The target is the ATPase subunit of an ABC nitrate/sulfonate/bicarbonate family transporter from Thermoproteaceae.

Target sequence: MGQRSLVMPLDSRLTDVIGLIDTILNDFGGKADIYAVAQHMDADLDDIIPNLNAAIYLGFLKVINGDVVVTELGIKFLNSKIPERRRMLRELISNIEPFKTAIEIGKDEPFPLEKLIMALVNKGYSEFKAPGIRDLLTILLSEWGAYAGLIKKRGNEYIVT

Starting nanobody, numbered sequentially along the chain: EVQLVESGGGLVQPGGSLRLSCAASGFSISHSSMGWFRQAPGQEREFVAAISWSGGSTDYSDSAEGRFTISRDNAKNTVYLQMNSLKPEDTGVYFCARRYDVGGQLLSAVWGQGTQVTVSS

Modelled complex:
């Protein structure tokens, strides 16, 4: 029960997370009702929830009295140059699934995507049994993992760098 | 378009009953936690009742406990609030809300326009 790590929302997108934090900080003064944010972005709230949760898990947003608030870490991230953003993300995602397990299984050797899926399912993360998981996980690893300099794809295998 | 439309409010004498309905469109309530809130003029919105997505868990404010019953009909995509033994302090606009899991907290985000309940002699 108390052993479960956070799981990156599988349909979260790095550029959308950055845009969301930026919108809350610069268009709402750093604190906003999530419905108001969705309306401002001309988006369904269901479409921004994965990115909100990704930002919260990374420590860039927090929830206070029903509002989402940009943290000091979120402000620092937005104000950082690209090399520092990459280093910050590497540190932050390394303890979040699927990246935590990817690091474990990829420590000494490349791995196919199926090995990562099996390892996550065996740890009890049933969301990795979902239909279409291969496509979602490919995008997540190639966007977040590659940006952070943590994971690269070589053919049908992944390499922890 | 995601919408919640409340209905069933009105003028009722103390001790009376009303049944509020909240019809959802643009999404299925089958996988959503839903809640009822109320607001008197000049007051903040206050929690009244909530029901889990499965219907197996309900929660009530102290003022609603024992008098109000929240229920759901997923086939009609509708949430209900049965209000019995109404008192003048129950007067207000009643709002239905869809609740979202944000960072492990259930936040009420999508709101209807509300239905007026007035309890008066």
């Amino acid at each position: 029960m108390g052993q479960r790590s956070l799981v990156m929302p599988l349909d979260s997108r790095l550029t959308d997370v950055i845009g969301l934090i930026d919108t809350i900080l610069n268009d709402f003064g750093g604190k906003a009702d999530i419905y108001a944010v969705a309306q401002h972005m001309d988006a369904d709230l269901d479409d921004i929830i994965p990115n909100l949760n990704a930002a919260i898990y990374l420590g860039f947003l927090k929830v206070i009295n029903g509002d989402v608030v940009v943290t000091e870490l979120g402000i620092k991230f937005l104000n950082s140059k690209i090399p520092e953003r990459r280093r910050m993300l590497r540190e932050l995602i390394s303890n979040i699934e699927p990246f935590k397990t990817a690091i474990e299984i990829g420590k000494d050797e490349p791995f196919p995507l199926e090995k990562l899926i099996m390892a996550l399912v065996n740890k009890g993360y049933s969301e990795f049994k979902a239909p279409g998981i291969r496509d979602l996980l490919t995008i997540l690893l190639s966007e977040w993992g590659a940006y952070a300099g943590l994971i690269k794809k070589r053919g049908n295998e992944y390499i922890v760098t | 378009e995601v919408q919640l439309v409340e209905s069933g409010g009105g003028l009722v004498q103390p001790g009376g009953s009303l049944r509020l309905s909240c019809a959802a469109s643009g999404f299925s309530i089958s996988h959503s936690s839903m809640g009822w809130f109320r607001q008197a003029p000049g007051q903040e919105r206050e929690f009244v009742a909530a029901i889990s997505w499965s219907g197996g868990s309900t929660d009530y404010s102290d003022s609603a406990e024992g008098r109000f019953t929240i229920s759901r009909d997923n086939a009609k995509n509708t949430v209900y609030l049965q209000m019995n033994s109404l008192k003048p302090e129950d007067t207000g606009v009643y709002f239905c809300a869809r609740r979202y899991d944000v960072g492990g907290q259930l936040l009420s985000a999508v709101w209807g326009q509300g239905t007026q309940v007035t309890v008066s002699s």

All structures and outcomes here are computed rather than measured, reflecting how a prediction model rates each variant's interface.

What does Tyr100→His do in the nanobody's CDR3 loop? It is expected to reduce affinity. Neither the start nor this variant can be placed reliably on the target, so contacts offer no explanation. The start remains the working design.

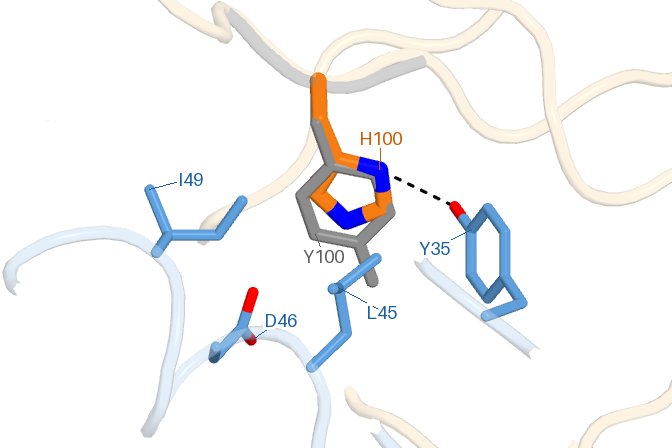
Tyr100→His near target Tyr35, Leu45, Asp46 and Ile49, with the old side chain gray, the new one orange and target residues blue. These views use one predicted model apiece and draw its polar contacts as dashes; a bond that most other predictions lack is treated as absent in the text.

What about Val102→Thr + Gln105→Leu, making one CDR3 position more polar and another less so? The pair underperforms in silico. There is still no dependable binding pose to interpret.

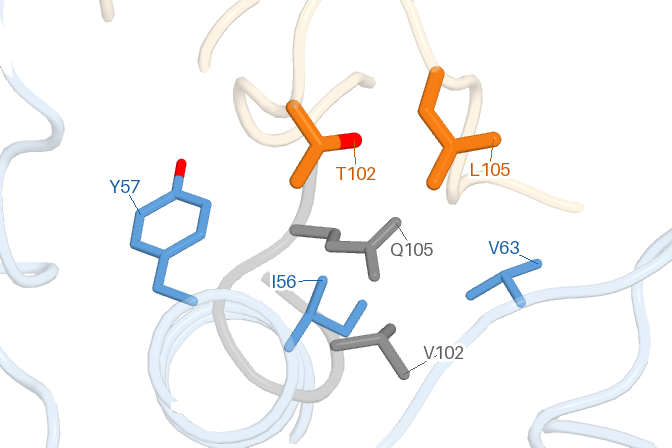
Val102→Thr + Gln105→Leu near target Ile56, Tyr57 and Val63, with the old binder overlaid on the new pose.

Does Gly103→Arg help? It is expected to reduce affinity. A long, charged side chain replaces a flexible CDR3 glycine, but docking stays uncertain and the cause unknown.

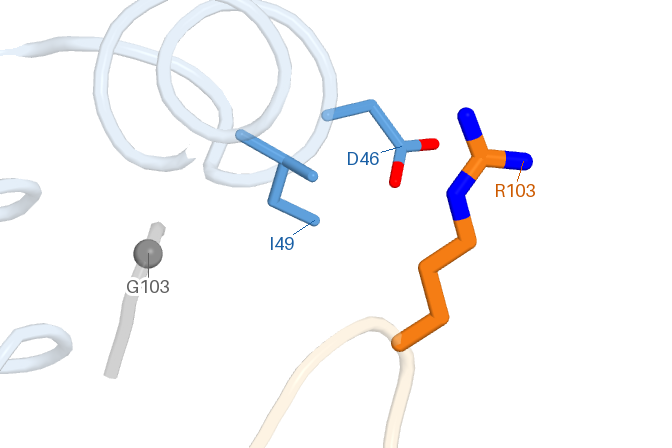
Gly103→Arg near target Asp46 and Ile49, with the old binder overlaid on the new pose.

How does a bulkier CDR3 fare, with Val102→Trp + Ala109→Met + Val110→Trp? It underperforms in silico. The added hydrophobic surface yields no well-defined interface.

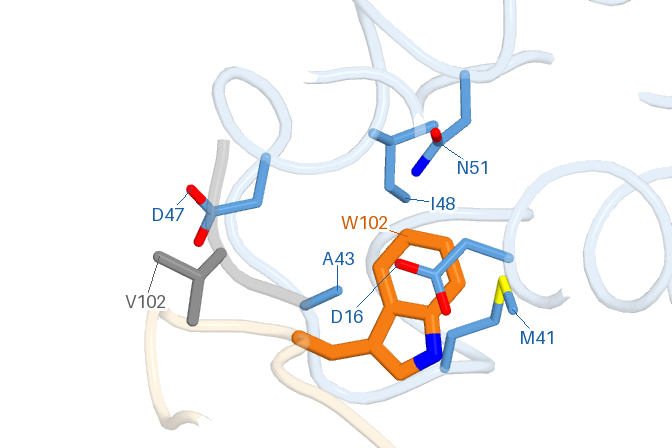
Val102→Trp near target Met41, Ile48 and Asn51, with the old binder overlaid on the new pose.

What follows from Gln105→Glu + Ala109→Leu? The pair is expected to enhance affinity greatly and becomes the working design. A credible pose emerges, with binder Leu109 resting against target Ile34 and Leu45, while Glu105 only grazes target Val63. Leucine reaches farther than alanine and plausibly covers these hydrophobic helix residues, though neither change is tested alone.

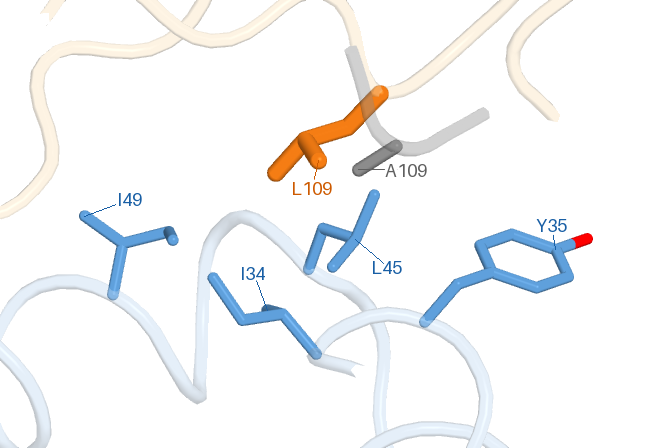
Ala109→Leu beside target Ile34, Tyr35, Leu45 and Ile49.

What happens with His31→Arg + Leu109→Ala? The variant underperforms badly in silico and is dropped. Position 31, in CDR1, holds no lasting target contact either way. Ala109 loses target Ile34 and scarcely reaches Leu45, while binder Val102 leaves target Ile34 and Leu52. Binder Glu105 and Leu107 settle against target Val63, but apparently cannot make up for the lost hydrophobic packing.

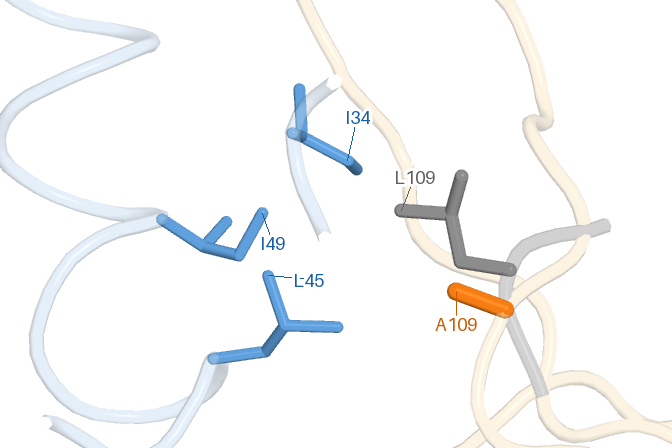
Leu109→Ala beside target Ile34, Leu45 and Ile49.

Where does His31→Thr + Arg99→Leu + Val102→Thr lead? It outperforms in silico and becomes the working design. Positions 31 and 99 make no persistent target contact, before or after. Where Val102 lay against target Ile34 and Leu52, Thr102 hydrogen-bonds to target Asn53 and packs against Ile56. With both a hydroxyl and a methyl group, threonine seems suited to this partly polar helix face.

The pose also moves. Framework Phe37 meets the target loop at Asn65 and Gly66, and framework Arg45 gains a backbone hydrogen bond with Asn65. In exchange, binder Arg98 loses its salt bridge to target Asp46, Tyr100 its packing against target Leu45, and Asp101 its backbone hydrogen bond with target Asn53. No single change can claim the gain.

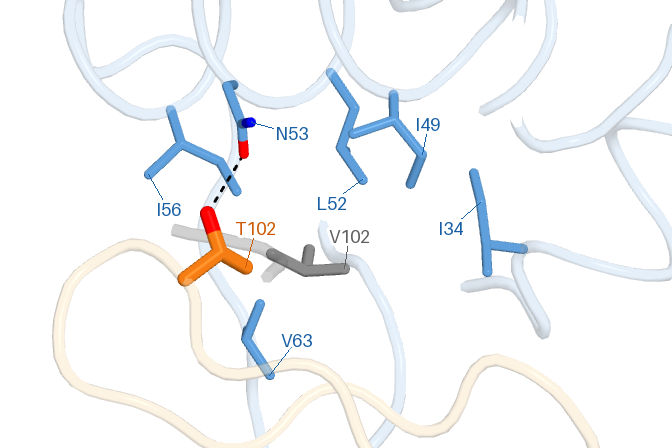
Val102→Thr among target Ile34, Leu52, Asn53 and Ile56.

How about Ile29→Tyr + Thr102→Ile? This is expected to reduce affinity sharply and is not kept. Neither residue at CDR1 position 29 engages the target steadily. Ile102, lacking a hydroxyl, trades target Asn53 and Ile56 for the hydrophobic Ile34, Ile49 and Leu52. The pose shifts, restoring the earlier contacts of binder Arg98, Tyr100 and Asp101 and undoing those of Phe37 and Arg45. This suggests that position 102 helps select the pose.

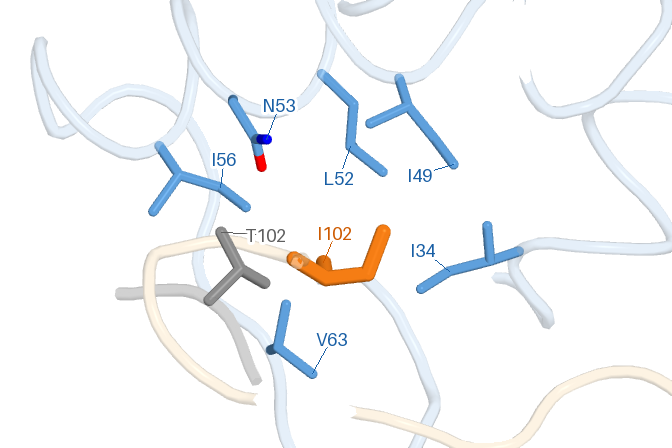
Thr102→Ile among target Ile34, Ile49, Leu52 and Asn53.

What does a more hydrophobic loop bring, through Thr102→Phe + Glu105→Val + Ser108→Ile? It underperforms by a wide margin in silico, and the pose becomes unreliable. Previously, Thr102 bonded to target Asn53, Glu105 leaned on target Val63, and Ser108 shared a backbone-to-backbone hydrogen bond with target Gly66. The missing hydroxyl at 102 or the added bulk could be responsible.

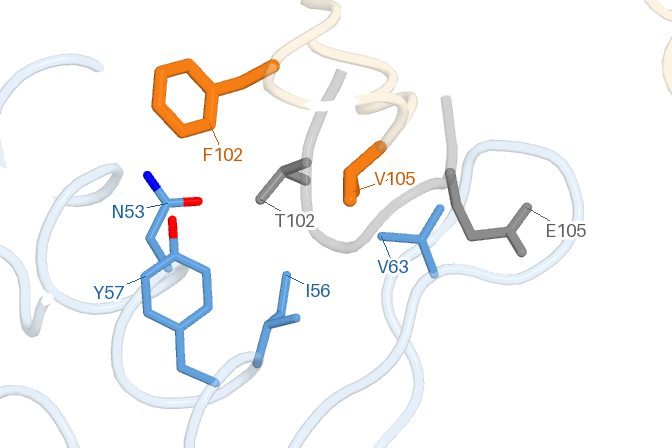
Thr102→Phe + Glu105→Val overlaid on the earlier pose, near target Asn53, Ile56 and Val63.

What if a side chain is simply removed, as in Leu107→Gly? Affinity is expected to fall steeply. Binder Leu107 spans target Ile34, Val63 and Asp67, linking a helix and neighboring strands, and with glycine no convincing pose remains. Lost packing is the likely cause, perhaps compounded by a looser CDR3.

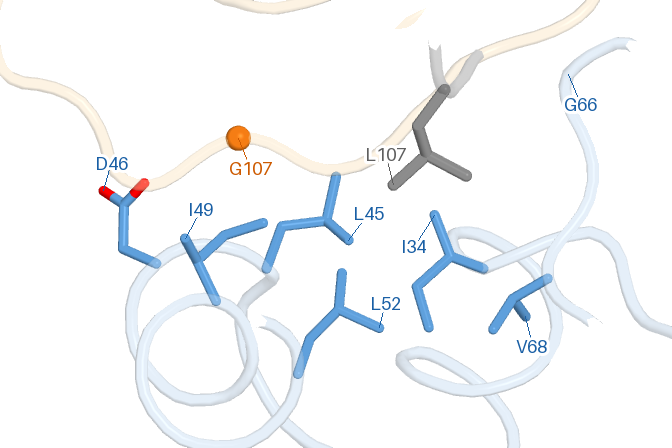
Leu107→Gly overlaid on the earlier pose, near target Ile34, Leu52, Gly66 and Val68.

Does Asp101→Gln make a difference? It is expected to enhance affinity and joins the working design. Neither residue at this CDR3 position keeps a stable target contact, so contacts do not explain the gain. Removing a negative charge might act indirectly.

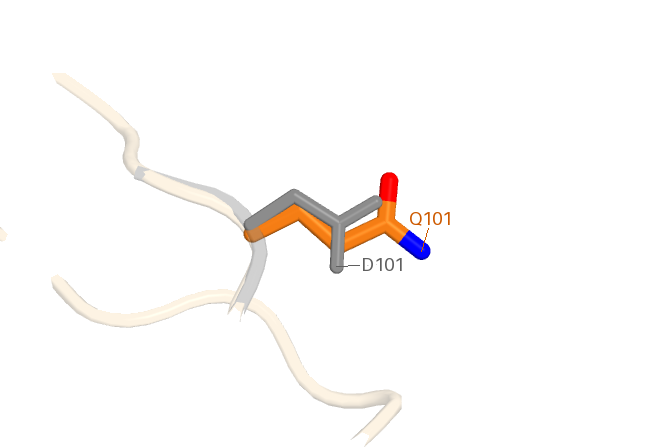
Asp101→Gln, with no target residue close enough to be drawn.

And Leu107→Ser? It underperforms the working design heavily in silico, leaving no trustworthy pose. Small, polar serine probably cannot cover target Ile34, Val63 and Asp67 as leucine does. Serine is less flexible than glycine, so flexibility alone is unlikely to explain both losses.

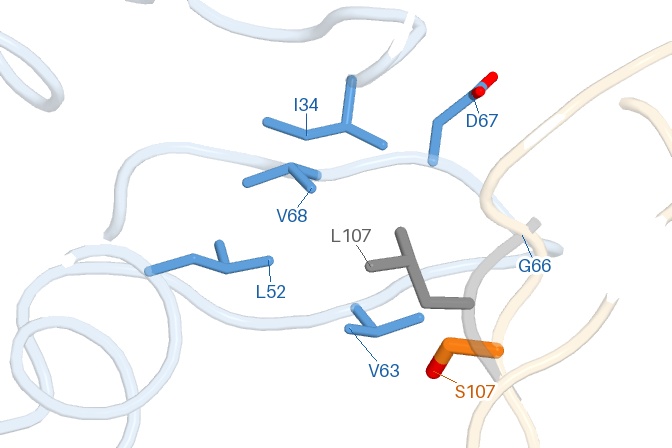
Leu107→Ser overlaid on the earlier pose, near target Ile34, Val63 and Asp67.

What comes of Gly103→Thr + Leu107→Phe + Leu109→Val? The trio is expected to reduce affinity greatly, and docking turns uncertain. Gly103 only brushed target Ile56, whereas Leu107 covered target Ile34, Val63 and Asp67, and Leu109 met target Leu45. Both leucine replacements are hydrophobic, so shape may matter, although losing the glycine could also strain the loop.

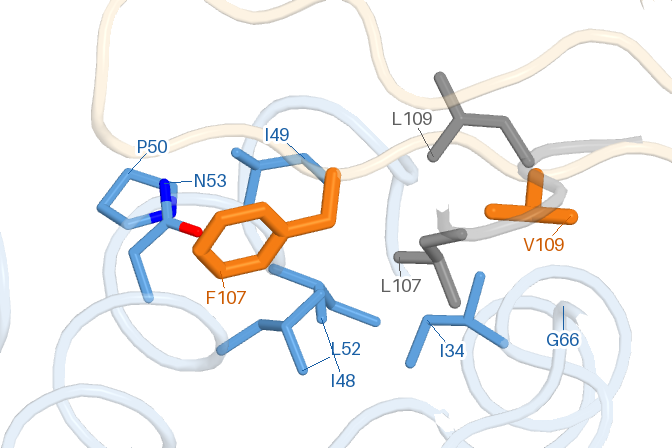
Leu107→Phe + Leu109→Val overlaid on the earlier pose, near target Ile34, Ile49 and Leu52.

How does Thr102→Ile + Glu105→Arg compare? It falls far behind in silico, without a secure pose. Isoleucine again removes the hydroxyl available to target Asn53, and arginine reverses the charge beside target Val63. Their effects cannot be separated.

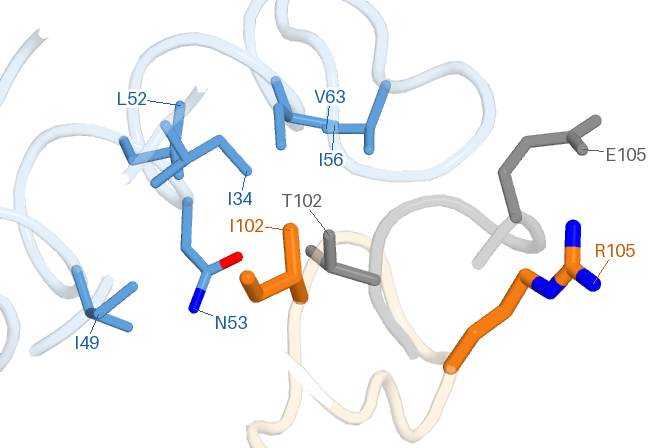
Thr102→Ile + Glu105→Arg near target Asn53, Ile56 and Val63.

What of three neighbors together, Leu107→Met + Ser108→Leu + Leu109→Trp? A large loss of affinity is expected, and the nanobody no longer docks convincingly. The original stretch fits against target Ile34, Val63, Asp67, Gly66 and Leu45, a surface that may not accommodate longer or bulkier side chains.

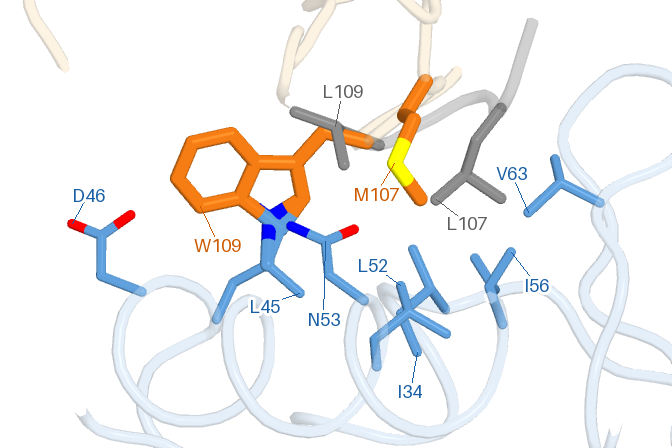
Leu107→Met + Leu109→Trp near target Ile34, Leu45, Leu52 and Val63.

What is the effect of Leu107→Asn + Ser108→Thr? The pair underperforms severely in silico, and its placement is uncertain. Asparagine is close to leucine in size, but its amide is probably a poor partner for target Ile34 and Val63. Threonine's extra methyl beside target Gly66 may contribute.

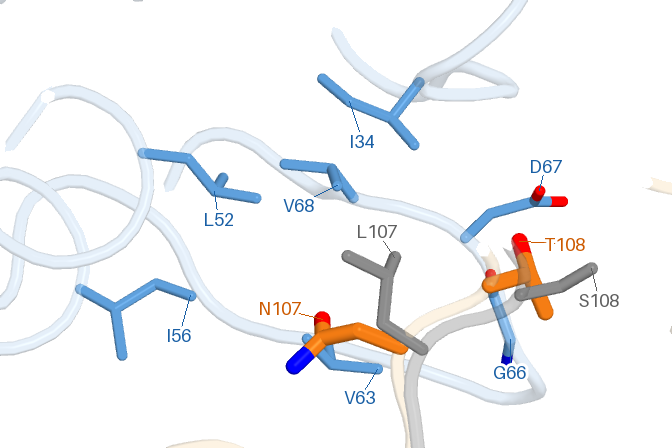
Leu107→Asn + Ser108→Thr overlaid on the earlier pose, near target Ile34, Val63 and Gly66.

How do the conservative changes Leu99→Ile + Thr102→Val + Glu105→Gln fare? They are expected to reduce affinity markedly and are dropped. Position 99 still lacks a consistent target contact, and Gln105 keeps the packing against target Val63. Val102, however, loses the hydrogen bond and merely skims target Asn53, Ile56 and Val63. Binder Leu107 also loses its packing against target Ile34, as does framework Trp111 against target Asp67. The threonine hydroxyl may help seat the whole loop, though this trial does not isolate it.

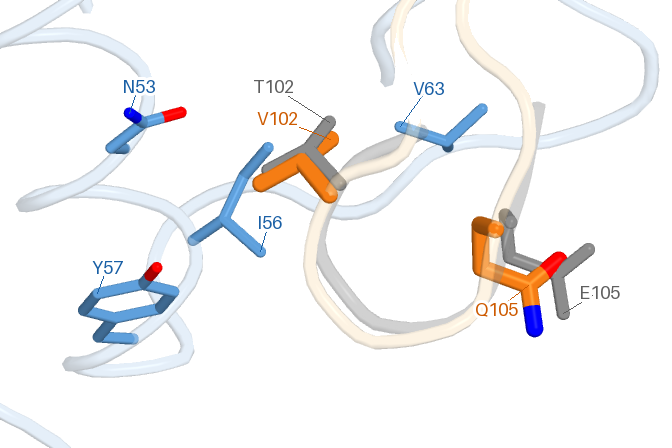
Thr102→Val + Glu105→Gln near target Asn53, Ile56, Tyr57 and Val63.

The best design overall carries His31→Thr + Arg99→Leu + Asp101→Gln + Val102→Thr + Gln105→Glu + Ala109→Leu. It far outperforms the start in silico, with a confidently predicted interface.

Final sequence: EVQLVESGGGLVQPGGSLRLSCAASGFSISTSSMGWFRQAPGQEREFVAAISWSGGSTDYSDSAEGRFTISRDNAKNTVYLQMNSLKPEDTGVYFCARLYQTGGELLSLVWGQGTQVTVSS

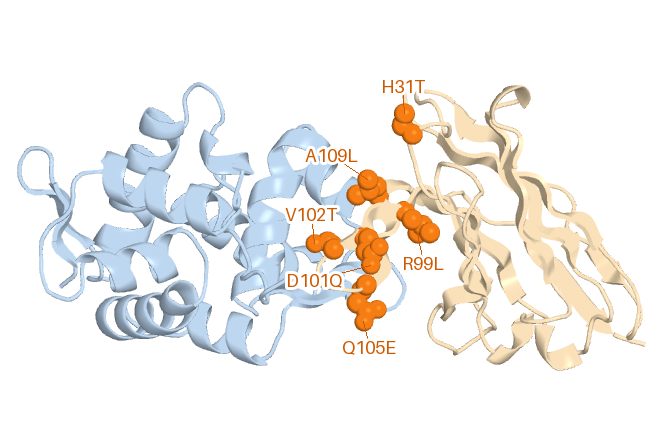
The whole final complex, with the target pale blue, the binder pale orange and side chains that differ from the start as orange spheres.

So what does this target want from a binder? The predictions favor a CDR3 that combines medium-sized hydrophobic side chains with well-placed hydrogen bonds. The clearest case is Leu107, against target Ile34, Val63 and Asp67. Combined changes also support Leu109 on target Leu45, Thr102 at target Asn53 and Ile56, and a small Ser108 whose backbone pairs with target Gly66. Binder Tyr100 adds packing against target Ile49 and a hydrogen bond to Asn53, Glu105 rests on target Val63, and glutamine is preferred to aspartate at binder position 101.

The framework completes the modelled interface, although these positions are never varied: Val2 meets target Tyr35, Phe37 and Arg45 engage the target's Asn65 loop, and Trp111 covers target Asp33, Gly66 and Asp67, hydrogen-bonding to the last. The predictions disfavor a tiny or polar residue at binder position 107, combinations that replace Thr102 with a purely hydrophobic residue, and those that add bulk across positions 107 to 109.